# Fitting a helical minibinder to a DUF937 protein

The target was a DUF937 domain-containing protein from the cyanobacterial order Nostocales, or possibly one domain of it. Its binding site was largely helical, rich in leucine, methionine, valine and phenylalanine, with polar residues among them.

Target sequence: MSMFFDVLSAINNPDSSANVPQLASIMNSVQSLTTNRGMQPNQVQSMVSIVGNMIRPVLKQQQTTIGTGRLENLISQVVASGASGSSLTSLLSPQLMQQISETVTKQTGMSPNLVQSALPTVVSAVLGMLQMGAPQTGAWGNSNPLLNSFLDSDGDGDTDLGDVMKFANRFLNPNVA

The binder had 63 residues and met this site with two helices.

Starting sequence: SNNDSKKLYYRLAIMFLQFLIILIKKILEKGDVSEEERRELEERKRFYQKLMEIAIEAFEKLQ

Each step made one or more changes to the incumbent, meaning the best design so far. Every structure and binding outcome here was computed, so each is a plausible estimate and none is a measurement.

## The second helix and the binder's tail

Step 1 made Q63N at the binder's C-terminus, where glutamine only grazed target L172 and N173. All told, the variant was predicted to bind about as before, and the incumbent stayed. The shorter asparagine found no lasting partner, so this loop position probably had little to lose.

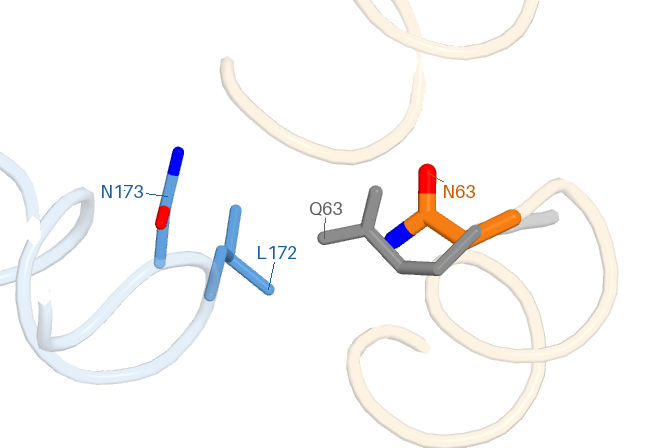
Q63N beside target L172 and N173, with the old side chain gray, the new one orange and target residues blue. Each close-up shows one of several predicted models, with close polar atoms joined by dashes; the text counts only contacts that most of the models share.

Step 2 paired L8M with L51Y. Binder L8 had rested on target P41, V44 and Q45, while L51 had scarcely reached target I11. The modelled variant associated about as readily as the incumbent and was set aside. Methionine lay against target T34 and P41, and tyrosine met target L8, N12 and V20, hydrogen bonding to N12. Losses elsewhere, including binder Q18's contact with target F167, may have offset these additions.

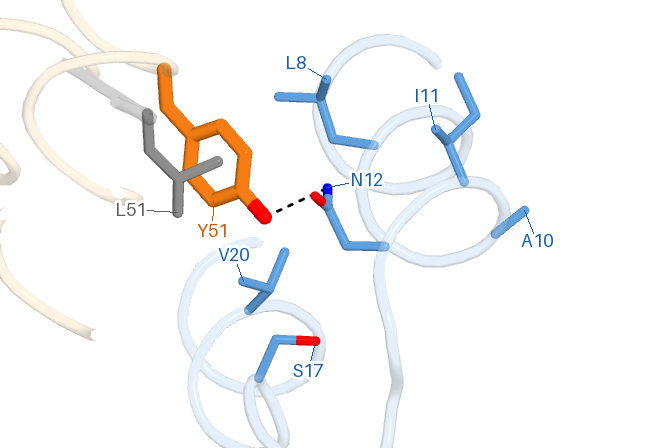
L51Y among target L8, I11, N12 and V20.

Step 3 introduced E60R in the second helix, where glutamate had no consistent target partner. Incorporating it was predicted to boost affinity, and the variant became the incumbent. Arginine formed a hydrogen bond to the backbone of target F171. Its long side chain can donate to a backbone carbonyl, as glutamate's carboxylate cannot, which plausibly explained the gain.

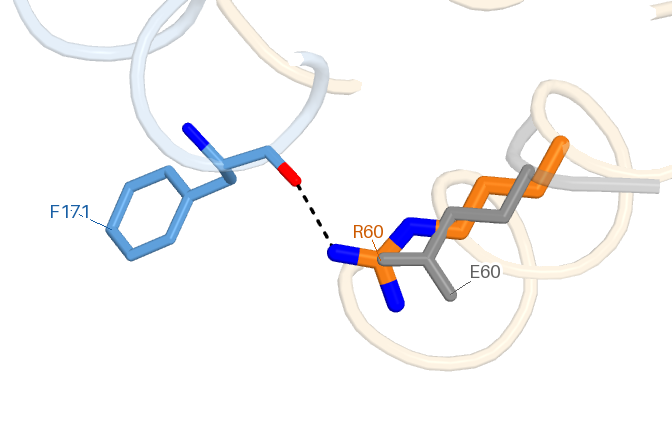
E60R beside target F171.

## The patches around target L146 and F4

Step 4 combined L20D and I24M in the first helix. Binder L20 had nestled against target M129, M132 and L146, and I24 also touched that leucine. The predicted effect on binding, judged against the incumbent, was a large reduction, and both were dropped. The variant could not be placed reliably on the target. Burying aspartate's charge among nonpolar groups was the likelier cause, although the changes were not separated.

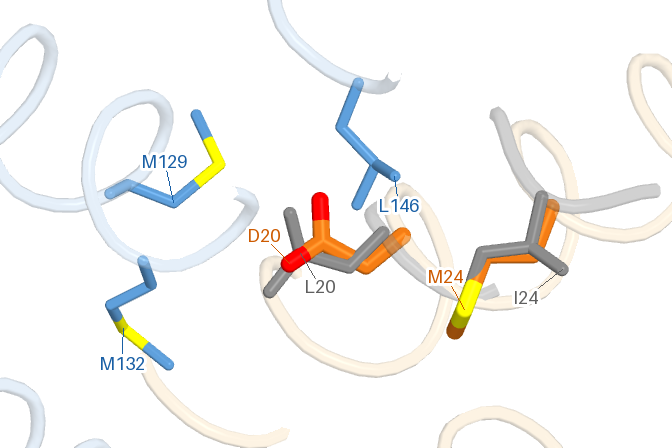
L20D and I24M laid onto the earlier design's pose, near target M129, M132 and L146.

Step 5 tried A55E, replacing an alanine that sat against target F4. The computed outcome, compared with the incumbent, was a heavy loss, so alanine stayed. No dependable binding arrangement emerged. Glutamate probably brought too much bulk and charge to a spot where a methyl group had met an aromatic ring.

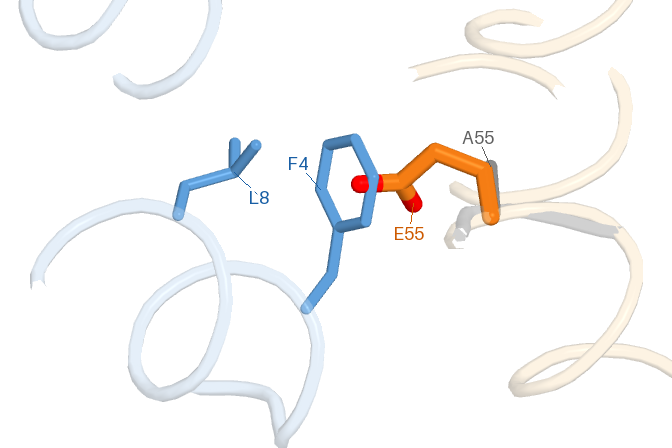
A55E overlaid on the earlier pose, beside target F4 and L8.

Step 6 joined K6Q to A13Y. Binder K6 had brushed target Q31, and A13 had packed against target F4 and M27. Altogether, the variant was predicted to bind far more weakly and was discarded. Its position on the target was uncertain. A tyrosine ring may have overfilled the alanine's space, though a contribution from K6Q could not be excluded.

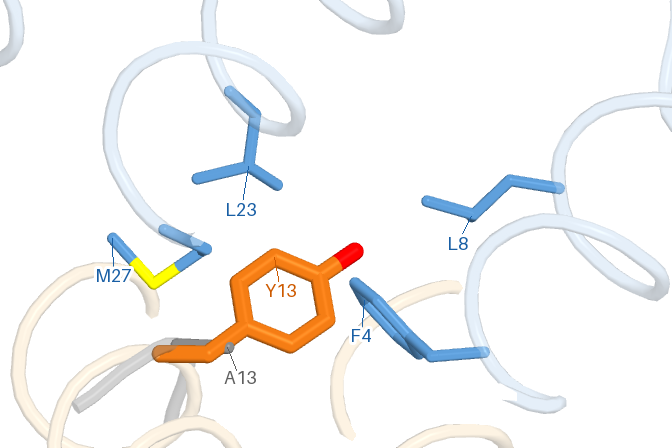
A13Y superimposed on the earlier pose, among target F4, L8, L23 and M27.

Step 7 made L23D and E37Q. Binder L23 had contacted target L146, S149 and F150, with a backbone hydrogen bond to S149, while E37 lay against target W140. The modelled variant associated far less readily than the incumbent and was rejected. Its contacts could not be assigned with confidence. As in step 4, suspicion fell on an aspartate replacing a well-packed leucine, but neither change was tested alone.

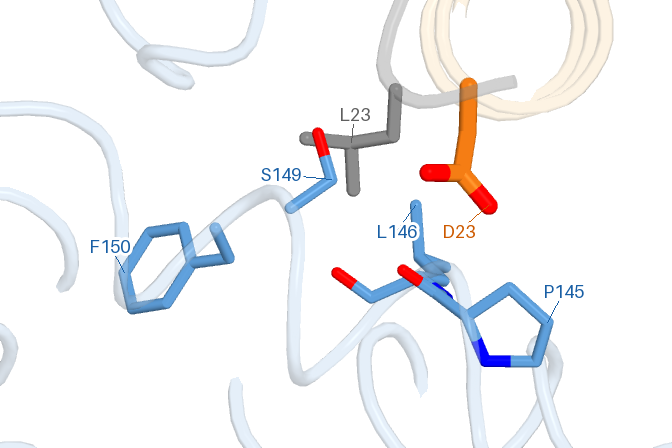
L23D with target P145, L146, S149 and F150.

## Along the target's N-terminal region

Step 8 tested F47I, where the binder's ring had touched target N13, S16 and V20. Incorporating it was expected to leave affinity about the same, and phenylalanine was retained. Isoleucine met target A18 instead, and binder Y48 hydrogen bonded to that residue's backbone. Binder A55 meanwhile lost target F4, suggesting an exchange of contacts of similar worth.

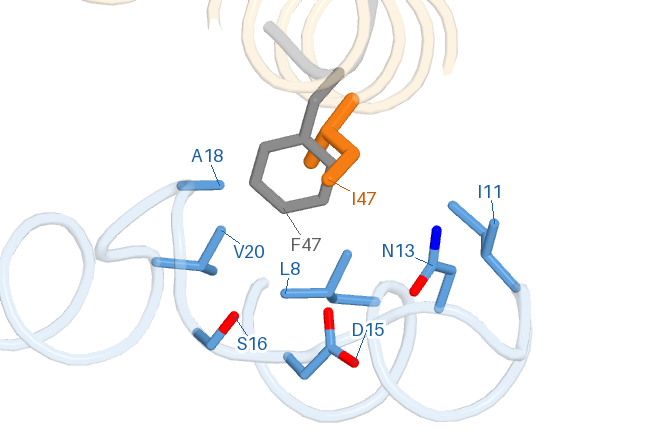
F47I near target N13, S16, A18 and V20.

Step 9 made L12F at a leucine that leaned on target M27 and V30. The computed effect on binding was neutral, leaving the incumbent in place. Phenylalanine reached target V30, Q31 and V44, but binder L8 lost target V44 and Q45, and binder S5 lost its hydrogen bond to target T34. The ring seemingly gained ground at its neighbours' expense.

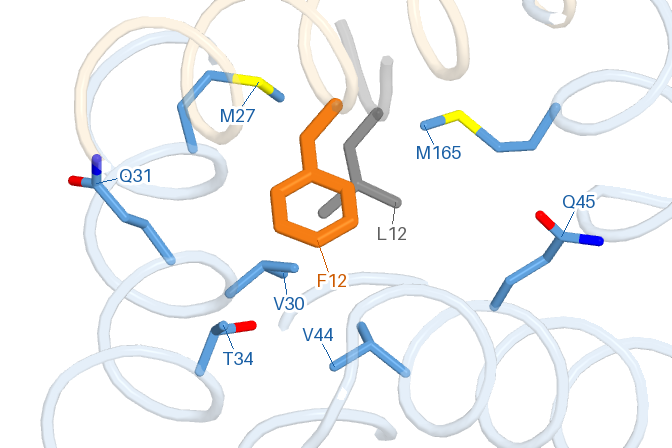
L12F among target M27, V30, Q31 and V44.

Step 10 tried Y9I, replacing a tyrosine that lay across target F4, M27 and Q31. Against the incumbent, the predicted outcome was a wash, and the change was not kept. Isoleucine held the same partners, although the backbone hydrogen bond from binder S5 to target Q31 disappeared. Nonpolar bulk apparently served here even without an aromatic ring.

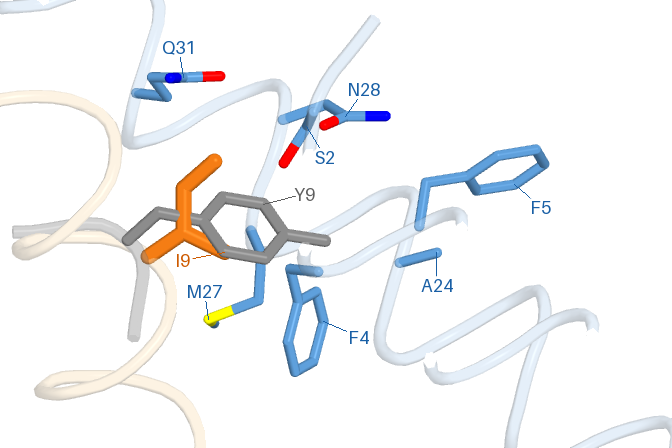
Y9I beside target F4, M27 and Q31.

## The methionine-rich centre and its neighbouring loop

Step 11 made L20E alone, at the binder leucine touching target M129, M132 and L146. All told, the variant was predicted to bind much more weakly, and leucine stayed. No trustworthy complex emerged. Glutamate is longer than the aspartate of step 4, yet both variants fared badly, suggesting that this oily patch could not compensate for stripping water from a carboxylate.

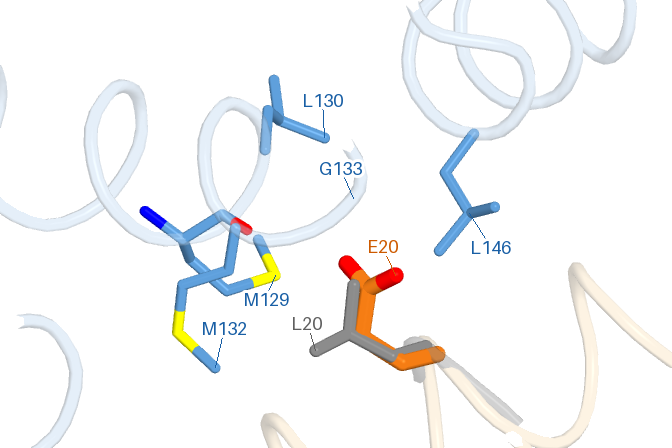
L20E laid onto the earlier pose, facing target M129, M132 and L146.

Step 12 introduced L12M, returning to the leucine against target M27 and V30. The modelled variant associated far more readily than the incumbent and replaced it, carrying E60R along. Methionine kept both partners and extended to target Q45, V48 and M165. Its flexible, unbranched chain probably threaded into space that neither branched leucine nor rigid phenylalanine could use as well.

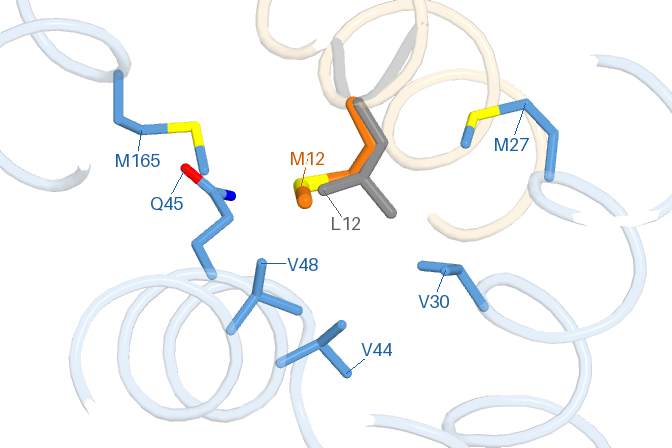
L12M among target M27, V30, Q45, V48 and M165.

Step 13 tested F16R, where the binder's ring sat among target I26, M27, V48 and M129. Incorporating it was predicted to reduce affinity sharply, so it was dropped. The binder no longer had a well-defined placement. Arginine presumably removed close aromatic packing while forcing a charge into nonpolar surroundings.

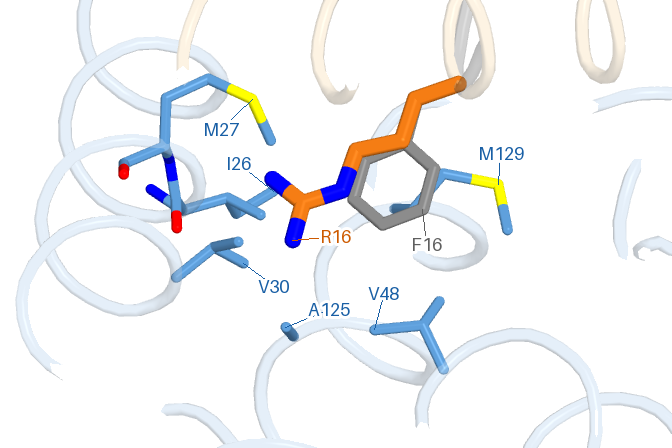
F16R overlaid on the earlier pose, among target I26, M27, V48 and M129.

Step 14 made R44W in the second helix, where arginine had hydrogen bonded to the backbone of target G133. The predicted effect, judged against the incumbent, was a reduction in binding, and arginine stayed. Tryptophan spread over target G133, P135, P145 and L146, and binder K30 gained a salt bridge to target D152. These additions did not explain the decline; perhaps arginine's hydrogen bond was worth more.

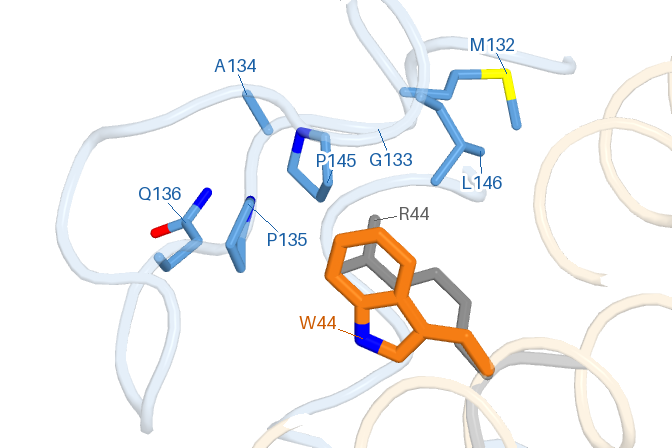
R44W beside target G133, P135, P145 and L146.

Step 15 combined M15A and E37M. Binder M15 had touched target V164 and M165, and E37 had rested on target W140. The computed outcome relative to the incumbent was a gain, and both changes were carried forward. Alanine kept only target M165, which binder F16 now also reached, while the new methionine stayed on target W140. Trimming position 15 may have eased crowding, or methionine may have suited the indole better than glutamate did. Neither could be credited alone.

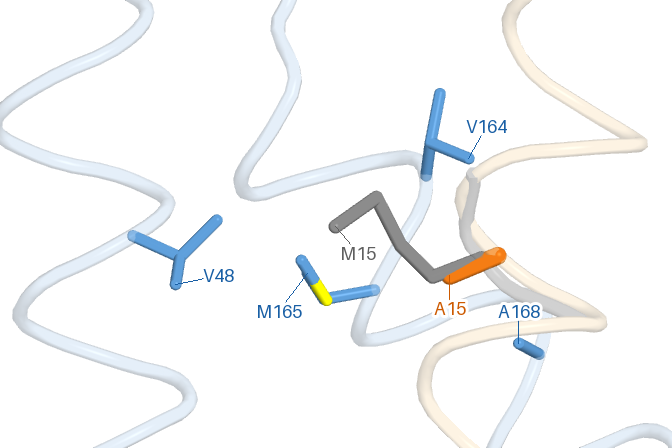
M15A near target V48, V164, M165 and A168.

## The early turns of the first helix

Step 16 paired L8F with Y48W. Binder L8 had lain on target P41, V44 and Q45, while Y48 hydrogen bonded to target N19 and the backbone of M132. Overall, the variant was predicted to bind more weakly and was not kept. Phenylalanine left target Q45 and added V30 and T34. Tryptophan touched target M132 and L146 but made neither of tyrosine's hydrogen bonds. Binder M12 also lost target V48, so either disturbed packing or missing polar bonds could have been responsible.

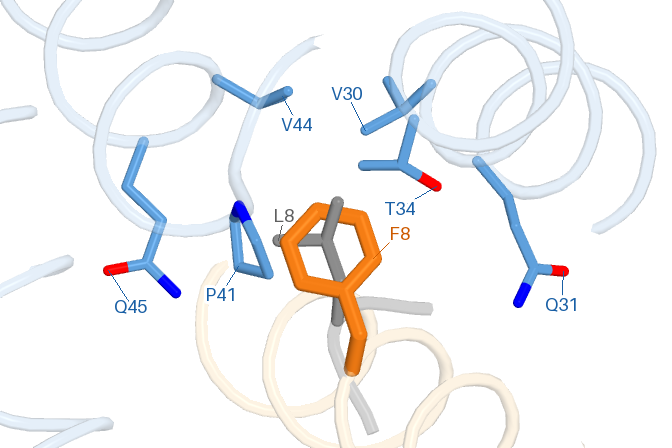
L8F among target V30, T34, P41, V44 and Q45.

Step 17 paired L8F with R11T. The leucine had the same partners as before, and binder R11 had touched target L172 and hydrogen bonded to N169. The modelled variant associated less readily than the incumbent, which remained. Phenylalanine again shifted toward target V30 and T34, while threonine met target A168 and L172. Once more, binder M12 lost target V48 and binder S5 lost its bond to target Q31, hinting that the ring displaced its neighbours.

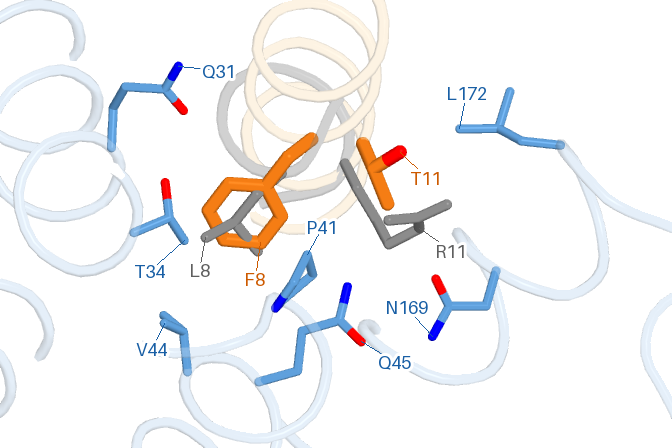
L8F and R11T with target T34, P41, V44, N169 and L172.

Step 18 made R11T alone, replacing the arginine against target N169 and L172. Incorporating it was predicted to leave affinity essentially unaltered, and the incumbent stood. Threonine again rested on target A168 and L172, so the hydrogen bond to N169 appeared dispensable. This pointed to L8F as the liability in step 17, and probably in step 16, while the effect of Y48W remained unresolved.

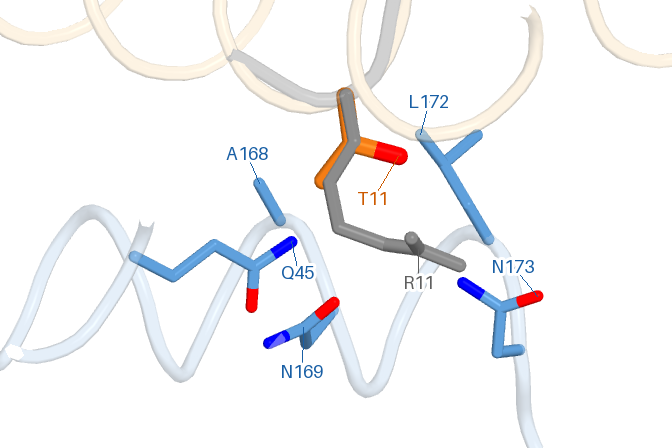
R11T beside target A168, N169 and L172.

## The interface as a whole

The best design carried L12M, M15A, E37M and E60R, and was predicted to bind far better than the starting design, with a confidently modelled interface.

Final sequence: SNNDSKKLYYRMAIAFLQFLIILIKKILEKGDVSEEMRRELEERKRFYQKLMEIAIEAFRKLQ

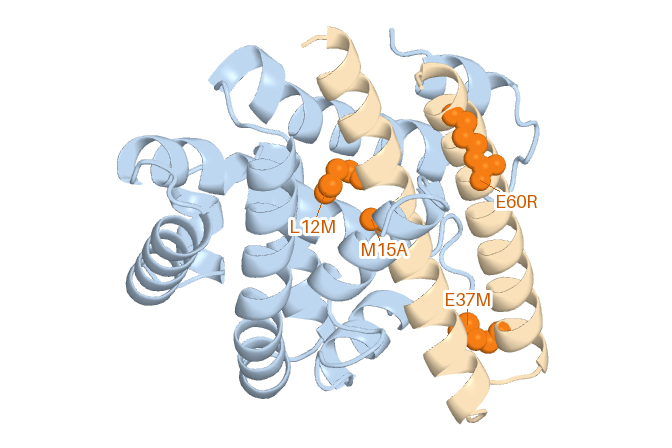
The final complex, with the target pale blue, the binder pale orange and the side chains changed by L12M, M15A, E37M and E60R as orange spheres.

The predictions favored a nonpolar face on the first helix. Binder M12 and F16 engaged target M27, V48 and M165, while binder F19, L20 and L23 covered the patch around target M129, L146 and F150. Shape mattered too: flexible methionine did best at position 12, and leucine appeared preferable to phenylalanine at 8. Positions 9, 11, 47 and 63 tolerated the replacements tried.

Around that core, the predictions favored hydrogen bond donors able to reach the target's backbone: arginine at 44, possibly tyrosine at 48, and arginine at 60, although that last bond was not seen in the final complex. Alanine at 15 and methionine at 37 were favored as a pair.

The predictions argued most strongly against charge at binder positions 16, 20 and 55, and probably against charge at 23 and bulk at 13. They favored keeping small alanines against target F4 and larger nonpolar side chains in the hydrophobic centre.